The target is a DinB family protein from Bacteroidota, or possibly one domain of it.

Target sequence: MQNLLQKQYSLIRDTRQLVLDFLENEVKEDVNTPVPALDNKTISYLLKHTACCYFYWLGHYTLQQPLDLLENEQPKTISLIRQHFTRVDNLIAIFFNKFENKWEVEIDGTFSGNPLEHPTPLQILTHVITHEFHHKGQIANMCRMLGHIPPDTDLSNSFTVKV

Starting binder, a 90-residue helical miniprotein: SELEKIDKEVEESIKKGDYSKENINKFAEKYFKVFKKLYKEGKLKIIKEQLDKIYSKVKEYEKSSPKASKFLQKILTAVYGRILFKGLGN

In silico complex, binder last:
């Protein structure tokens, strides 16, 4: 179980790097351009929001760390966004180490207003990954609305790449 | 202040042993409404200080009253969730 979930996350991280590379090299400053169709949200906002979902569920919910959700309220460069996702990768590593052999064991939760009052580590991991891919789809549409054609970043593109 | 009034209500709930989900959501909503007002006024430092204060109380109660500590942690978690998923500026 542990090794398979680590390999799964590596595929997700590789896909994220393709998205961030495209945004940095092709979309550039438009990552900070408000998109009216998404309530004037920016691509950089959604990337920060995606990282904060990992911070909330992995850092705060499971590790009881305090959160600073107000850090960096301003639109961000992709370089700064990569720093947030480096912190996400560190939390993922801590999360995998903590829940080795416990992936389907309910966490005695600290959150009672959540519909998943007693989630498992597998449910939490699945949620934050699928949440990232939900926003990845929104970001692709925002790129098109701003006049940038994103590359195909479907996970299957990682299946055939050999180094 | 409005935050001090909410703090007193939370402490009264702890004194009564009232750790219900209803109270957790009620207090989280009261804090969130005040935070939205403070955010519109540009008073981000006060919001951060209040969140840190709640967290400090979670740690303060950890040994002496584990149920009170869990109650405060659940309030904090509910407030963070509102900030992240509903937003302060919406």
């Amino acid at each position: 179980m542990q090794n398979l979930l680590q390999k799964q996350y590596s595929l997700i991280r590789d896909t994220r790097q393709l998205v961030l590379d495209f945004l940095e090299n092709e979309v550039k400053e438009d990552v900070n351009t408000p998109v009216p169709a998404l309530d004037n949200k920016t691509i950089s906002y959604l990337l920060k929001h995606t990282a904060c979902c990992y911070f909330y569920w992995l850092g705060h919910y499971t590790l009881q760390q305090p959160l600073d959700l107000l850090e960096n309220e301003q639109p961000k460069t992709i370089s700064l966004i990569r720093q947030h996702f480096t912190r996400v990768d560190n939390l993922i590593a801590i999360f995998f180490n903590k829940f080795e052999n416990k992936w389907e064991v309910e966490i005695d939760g600290t959150f009672s207003g959540n519909p998943l009052e007693h989630p498992t580590p597998l449910q939490i991991l699945t949620h934050v990954i699928t949440h990232e891919f939900h926003h990845k789809g929104q970001i692709a549409n925002m790129c098109r609305m701003l006049g940038h054609i994103p590359p195909d970043t479907d996970l299957s593109n990682s299946f055939t790449v050999k180094v | 202040s409005e935050l001090e009034k909410i703090d007193k209500e939370v402490e009264e709930s702890i004194k009564k042993g009232d750790y219900s989900k209803e109270n957790i959501n009620k207090f989280a909503e009261k804090y969130f409404k005040v935070f939205k007002k403070l955010y519109k006024e540009g008073k981000l430092k006060i919001i951060k200080e209040q969140l840190d204060k709640i967290y400090s109380k979670v740690k303060e109660y950890e040994k002496s009253s584990p149920k009170a500590s869990k109650f405060l942690q659940k309030i904090l978690t509910a407030v963070y969730g509102r900030i992240l998923f509903k937003g302060l500026g919406n």

The site on the target combines a helical face bearing His49, Cys53, Tyr56 and His60 with two loops, roughly Gln64 to Asp68 and Asp108 to Gly113. All structures and binding changes here are computed, and none has been confirmed by measurement. Below, residues belong to the binder unless marked as the target's.

## Design 1: Positions 47 and 55

Ile47→Pro and Tyr55→Ala alter helix 3, where the original side chains rest on target Leu70 and Pro66, respectively. Compared with the start, the pair is computed to be negative for binding. Neither replacement keeps a steady contact. Lost packing is a likely cause, and proline may also strain the helix. The start remains the current lead.

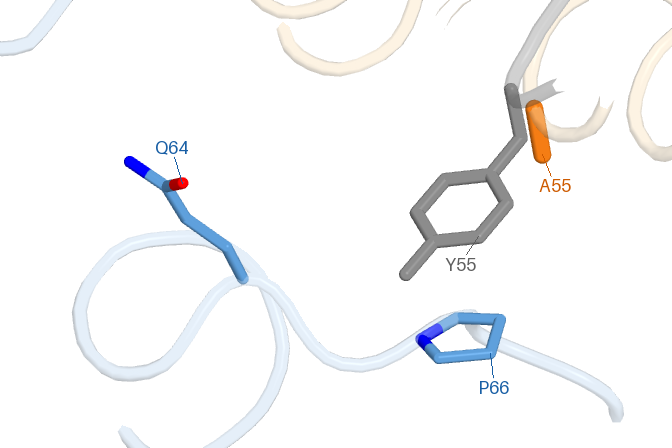
Tyr55→Ala near target Gln64 and Pro66, with the old side chain gray, the new one orange and target residues blue. These views use one predicted model apiece and draw its polar contacts as dashes; the discussion ignores those that don't recur across predictions.

## Design 2: Position 73

Gln73→Trp replaces a helix 4 residue that only grazes target His60 and Gln64. With this swap, contact with the target is predicted to strengthen. Tryptophan packs against both residues, and its broad ring probably buries surface that glutamine left exposed. Although Tyr39 loses its hydrogen bond to target Glu73, this becomes the current lead.

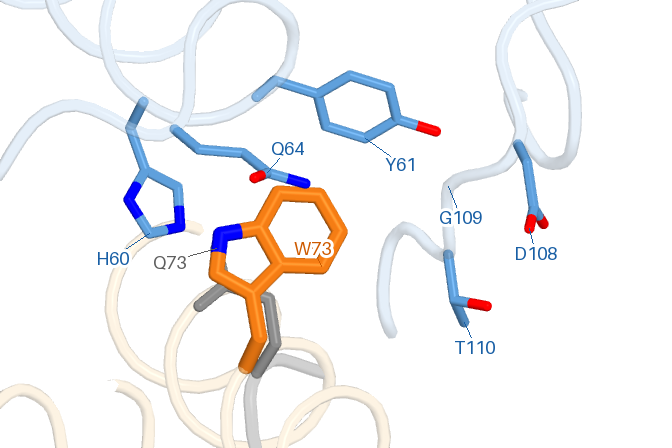
Gln73→Trp among target His60, Tyr61, Gln64 and Thr110.

## Design 3: Positions 25, 55, 74 and 82

The swaps are Asn25→Asp, Tyr55→Lys, Lys74→Ala and Arg82→Ala. Asn25 and Arg82 hydrogen-bond to target Ser112, while Tyr55 and Lys74 lean on target Pro66 and Thr110, respectively. Grafting these swaps onto the current lead greatly loosens its predicted grip. The binder sits differently, with Asp25 bonding to target His60 and the other three making little or no contact. Removing several anchors together may explain the move.

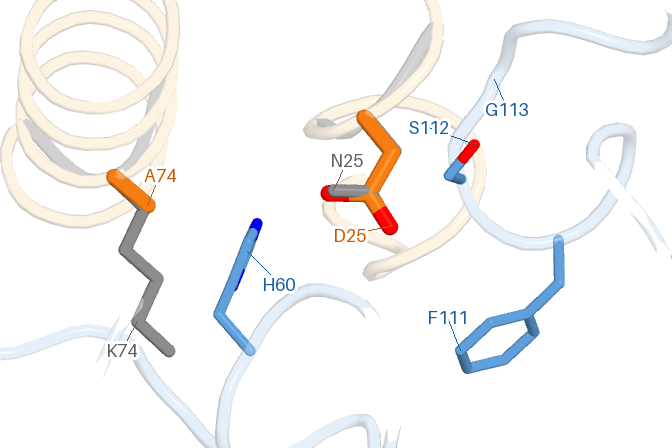
Asn25→Asp and Lys74→Ala near target His60, Phe111 and Ser112, with the old binder overlaid on the new pose.

## Design 4: Positions 21, 38, 39 and 76

This design combines Lys21→Gln, Leu38→Ala, Tyr39→Leu and Leu76→Thr. In helix 2, Lys21 forms a salt bridge with target Glu117, while Leu38 and Tyr39 have no steady partner. Leu76 lies against target His60. After the swaps, predicted affinity is higher.

Gln21 now hydrogen-bonds to target Thr110 and Asn25 to the backbone of target Gly113, while Thr76 only brushes target His60. A better hold on the loop may be responsible, though no swap is tested alone. All four enter the current lead.

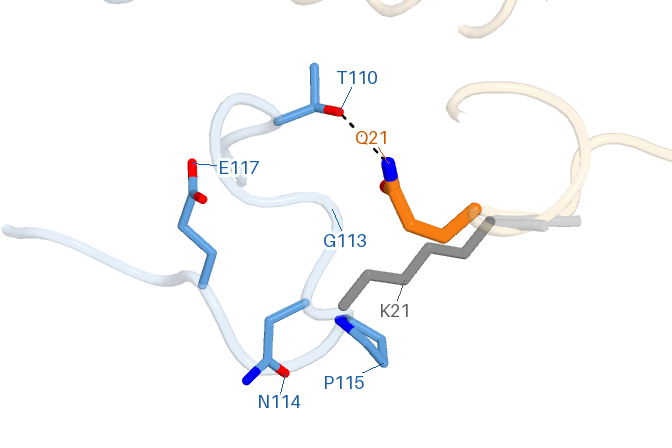
Lys21→Gln beside target Thr110, Gly113 and Glu117.

## Design 5: Positions 25 and 84

Asn25→Asp changes the residue bonded to target Gly113, and Leu84→Phe changes a helix 4 contact with target Tyr56. Together they are predicted to make a much poorer binder than the current lead. Phe84 adds packing on target Cys52 and Leu67, but positions 21 and 25 both lose their loop hydrogen bonds. Aspartate lacks asparagine's side-chain donor, which may contribute.

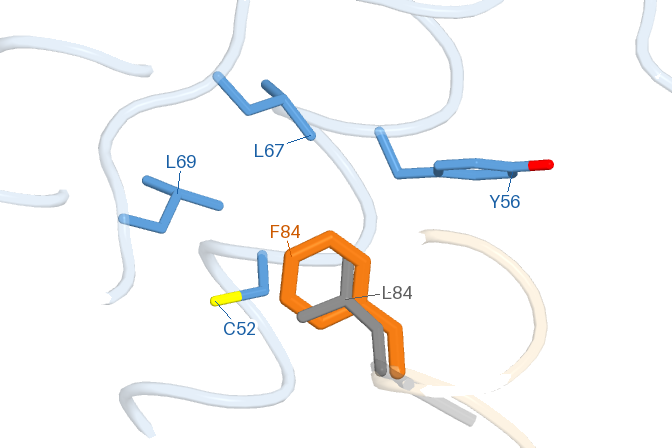
Leu84→Phe among target Cys52, Tyr56, Leu67 and Leu69.

## Design 6: Positions 21, 44, 80 and 90

Here the swaps are Gln21→Gly, Leu44→Ala, Tyr80→Glu and Asn90→Gln. Gln21 bonds to target Thr110, Leu44 skims target Leu70, and Tyr80 nestles against target Tyr56, Leu67 and Leu70. The Asn90 backbone bonds to target His49, His131 and His135. The computed effect on binding is negative.

The bonds from positions 21 and 90 disappear. Glu80 keeps the old neighbors and bonds to target His60, but its charge may suit this largely nonpolar patch poorly.

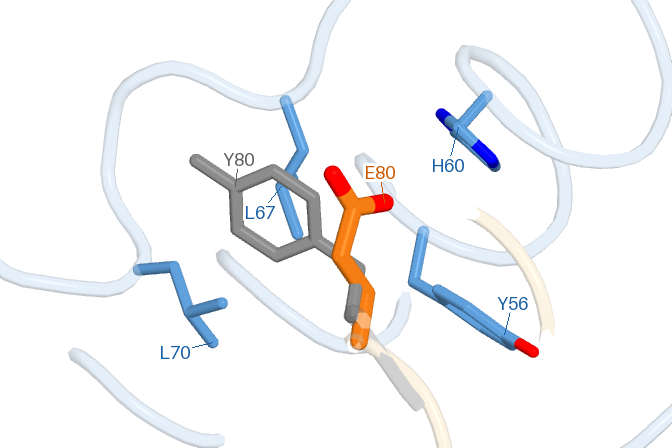
Tyr80→Glu among target Tyr56, His60, Leu67 and Leu70.

## Design 7: Positions 48, 55, 78 and 84

Lys48→His, Tyr55→Lys, Ala78→Val and Leu84→Tyr come together. Lys48 pairs with target Asp68 and Glu71, Tyr55 engages target His60 and Pro66, Ala78 grazes target Thr110, and Leu84 meets target Tyr56. Contact with the target is expected to weaken sharply. The binder cannot be placed reliably, so there are no new contacts to explain why.

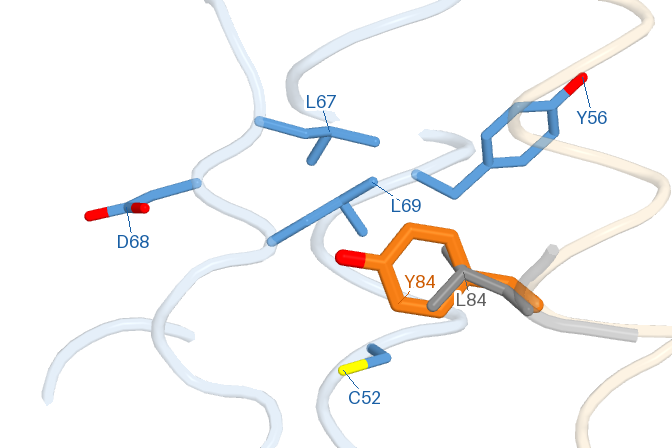
Leu84→Tyr with target Cys52, Tyr56 and Leu67.

## Design 8: Positions 84 and 89

Leu84→Phe is paired with Gly89→Phe in the binder's tail. Leu84 touches target Tyr56, and the Gly89 backbone hydrogen-bonds to target Tyr45. Adding both loosens the modelled grip considerably. Phe84 moves onto target Cys52, Leu67 and Leu69, while Phe89 trades the hydrogen bond for packing. Gln21 and Asn25 release the target loop, suggesting that the added bulk disturbs the fit.

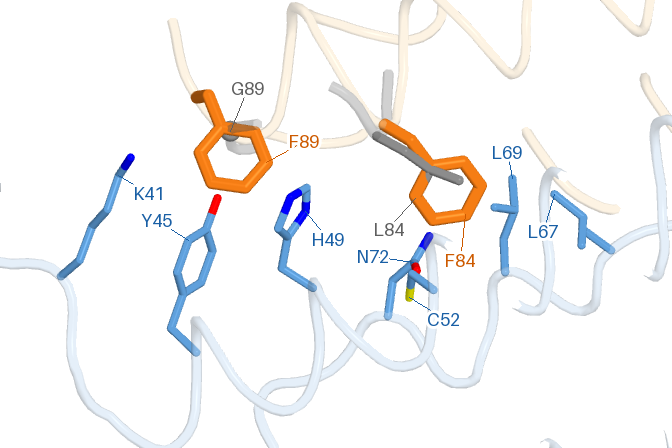
Leu84→Phe and Gly89→Phe near target Tyr45, Cys52, Leu67 and Leu69.

## Design 9: Position 89

Gly89→Phe now stands alone, at the residue whose backbone bonds to target Tyr45. Afterward, predicted affinity is far lower. Phe89 hardly reaches that tyrosine, and Lys48 loses its salt bridge to target Glu71. This swap is therefore harmful by itself, perhaps because the tail needs glycine's small size or backbone freedom.

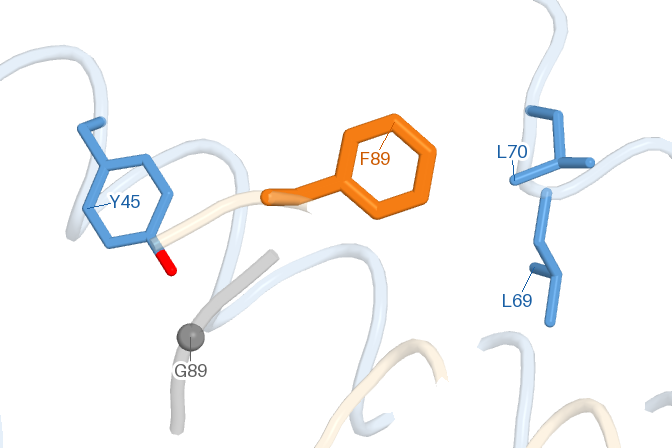
Gly89→Phe near target Tyr45, Leu69 and Leu70, with the old binder overlaid on the new pose.

## Design 10: Positions 24, 44, 48 and 88

The swaps are Ile24→Leu, Leu44→Ala, Lys48→Asn and Leu88→Met. Ile24 and Leu44 lightly touch target Thr110 and Leu70, Lys48 pairs with target Asp68 and Glu71, and the Leu88 backbone bonds to target Tyr45. The prediction is a much poorer binder.

The binder shifts, and Met88 settles on target Tyr45 and His49. However, Asn48 cannot form salt bridges, and Asn25 lets go of target Gly113. These losses plausibly outweigh the new packing.

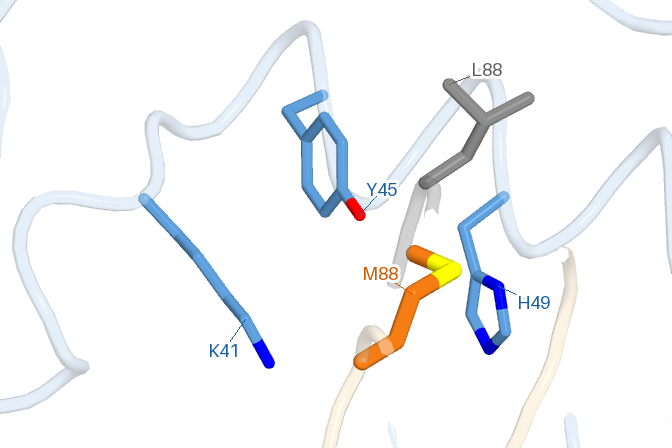
Leu88→Met near target Lys41, Tyr45 and His49, with the old binder overlaid on the new pose.

## Design 11: Positions 25 and 89

Asn25→Asp and Gly89→Phe replace residues that hydrogen-bond to target Gly113 and Tyr45, respectively. The pair is computed to be strongly negative for binding. Phe89 packs against target Tyr45 and Leu70, but both bonds vanish. Since Gly89→Phe is costly alone, the aspartate's share is uncertain.

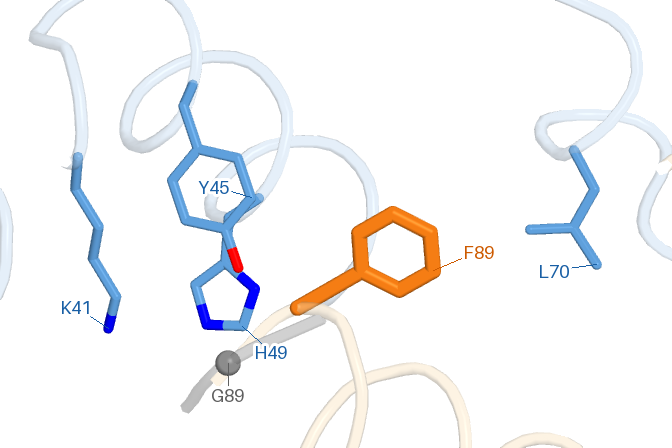
Gly89→Phe among target Lys41, Tyr45, His49 and Leu70.

## Design 12: Position 52

Asp52→Asn removes a charge from a helix 3 residue with no steady target contact. When it is applied, binding is predicted to weaken greatly. Asn52 has no steady partner either, although Lys48 loses target Glu71 and Leu88 loses its bond to target Tyr45. Direct contacts do not explain this result; the aspartate may help organize the binder itself.

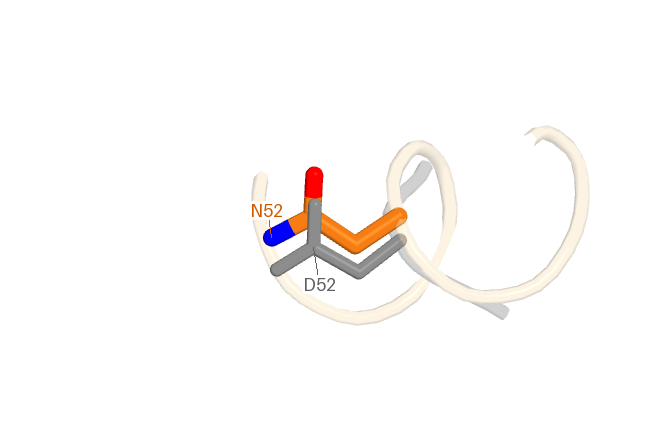
Asp52→Asn, with no target residue close enough to be drawn.

## Design 13: Positions 51 and 77

Leu51→Met accompanies Thr77→Asn. Leu51 has no steady contact, whereas Thr77, in helix 4, hydrogen-bonds to target Tyr56 and His60 and also packs on target Tyr61 and Thr110. Grafting the pair onto the current lead improves its predicted grip.

Asn77 keeps both bonds, and Met51 stays out of contact. Elsewhere, Ile24 settles on target Thr110, while Tyr55 gains packing on target His60 and a bond to the backbone of target Leu67. The benefit may come from subtle reseating by either swap. Both are carried forward.

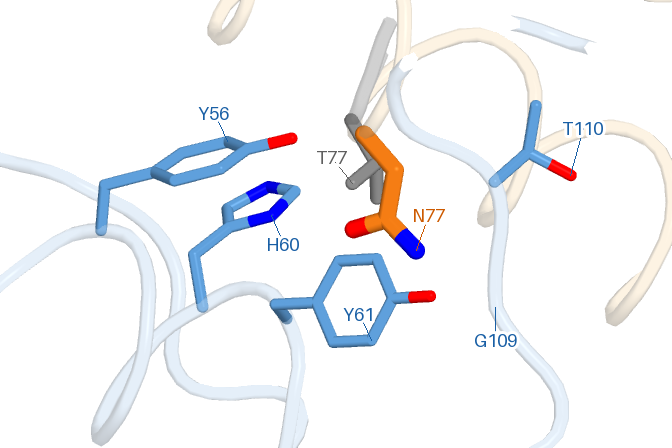
Thr77→Asn among target Tyr56, His60, Tyr61 and Thr110.

## Design 14: Position 84

Leu84→Arg replaces the leucine resting on target Tyr56. After the swap, computed affinity is lower. Arg84 bonds to target His49 and touches target Cys52 but leaves the tyrosine, and Phe85 loses target Cys53. As every larger residue tried here appears in a poorer design, leucine's compact shape probably fits best.

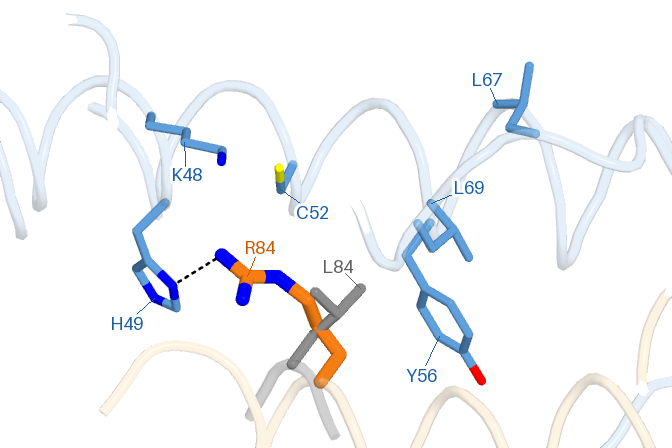
Leu84→Arg near target His49, Cys52 and Tyr56.

## Design 15: Positions 48, 55, 84 and 85

This design carries Lys48→Arg, Tyr55→Lys, Leu84→Phe and Phe85→Tyr. Lys48 pairs with target Asp68, and Tyr55 holds target His60, Pro66 and Leu67. Leu84 and Phe85 share target Tyr56, with Phe85 also covering target His49, Cys53 and Phe111. The set is predicted to leave a far poorer binder.

Arg48 exchanges the salt bridge for a bond to the backbone of target Leu70, and Lys55 makes only glancing contacts. Tyr85 bonds to target Trp57 and His127, but neither it nor Phe84 packs on target Tyr56. Any of these changes could contribute.

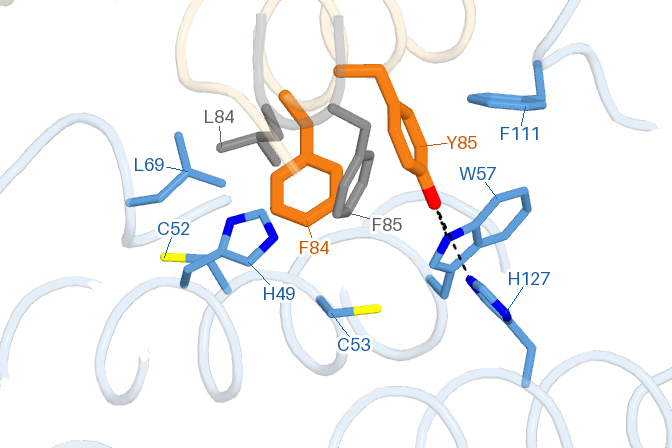
Phe85→Tyr and Leu84→Phe near target His49, Cys53, Trp57, Phe111 and His127.

## Design 16: Positions 25 and 73

Asn25→Ala changes the partner of target Gly113, and Trp73→Leu replaces a ring spanning target His60, Gln64, Gln65 and Pro66. With both applied, modelled binding weakens markedly. Ala25 loses the hydrogen bond, and Leu73 reaches only target Gln64. The smaller side chains probably loosen the hold on both target loops, though their effects cannot be separated.

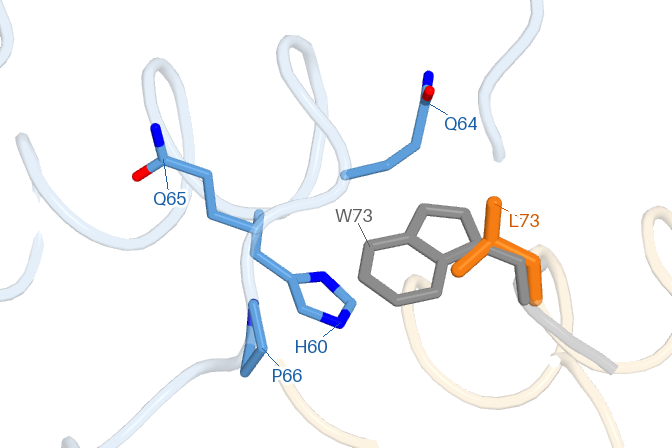
Trp73→Leu beside target His60, Gln64, Gln65 and Pro66.

## What the target wants

Design 13 is the best overall and is predicted to bind far better than the start. It carries Lys21→Gln, Leu38→Ala, Tyr39→Leu, Leu51→Met, Gln73→Trp, Leu76→Thr and Thr77→Asn.

Final sequence: SELEKIDKEVEESIKKGDYSQENINKFAEKYFKVFKKALKEGKLKIIKEQMDKIYSKVKEYEKSSPKASKFLWKITNAVYGRILFKGLGN

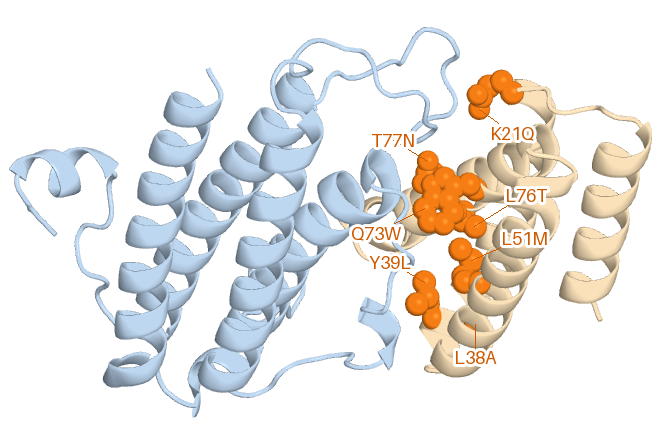
The final complex, with the target pale blue, the binder pale orange and side chains that differ from the start as orange spheres.

The predictions favor a nonpolar center on helix 4, with Tyr80, Leu84 and Phe85 gathered around target Tyr56. Around target His60, they favor small polar residues at 76 and 77, tyrosine at 55 and a broad aromatic ring at 73, where tryptophan is the only gain shown by a lone swap. At the edges, neutral amides at 21 and 25 bond to target Thr110 and Gly113, while Lys48 pairs with target Asp68, and Lys70 and Lys74 with target Asp108.

Single swaps argue against arginine at 84, bulk in place of Gly89 and neutralizing Asp52. Combined swaps argue, less directly, against aromatic rings at 84 and against replacing Asn25, Lys48, Tyr55 or Tyr80. Overall, the predictions favor holding the target's helical face and both loops together, and avoiding new contacts that come at the expense of that hold.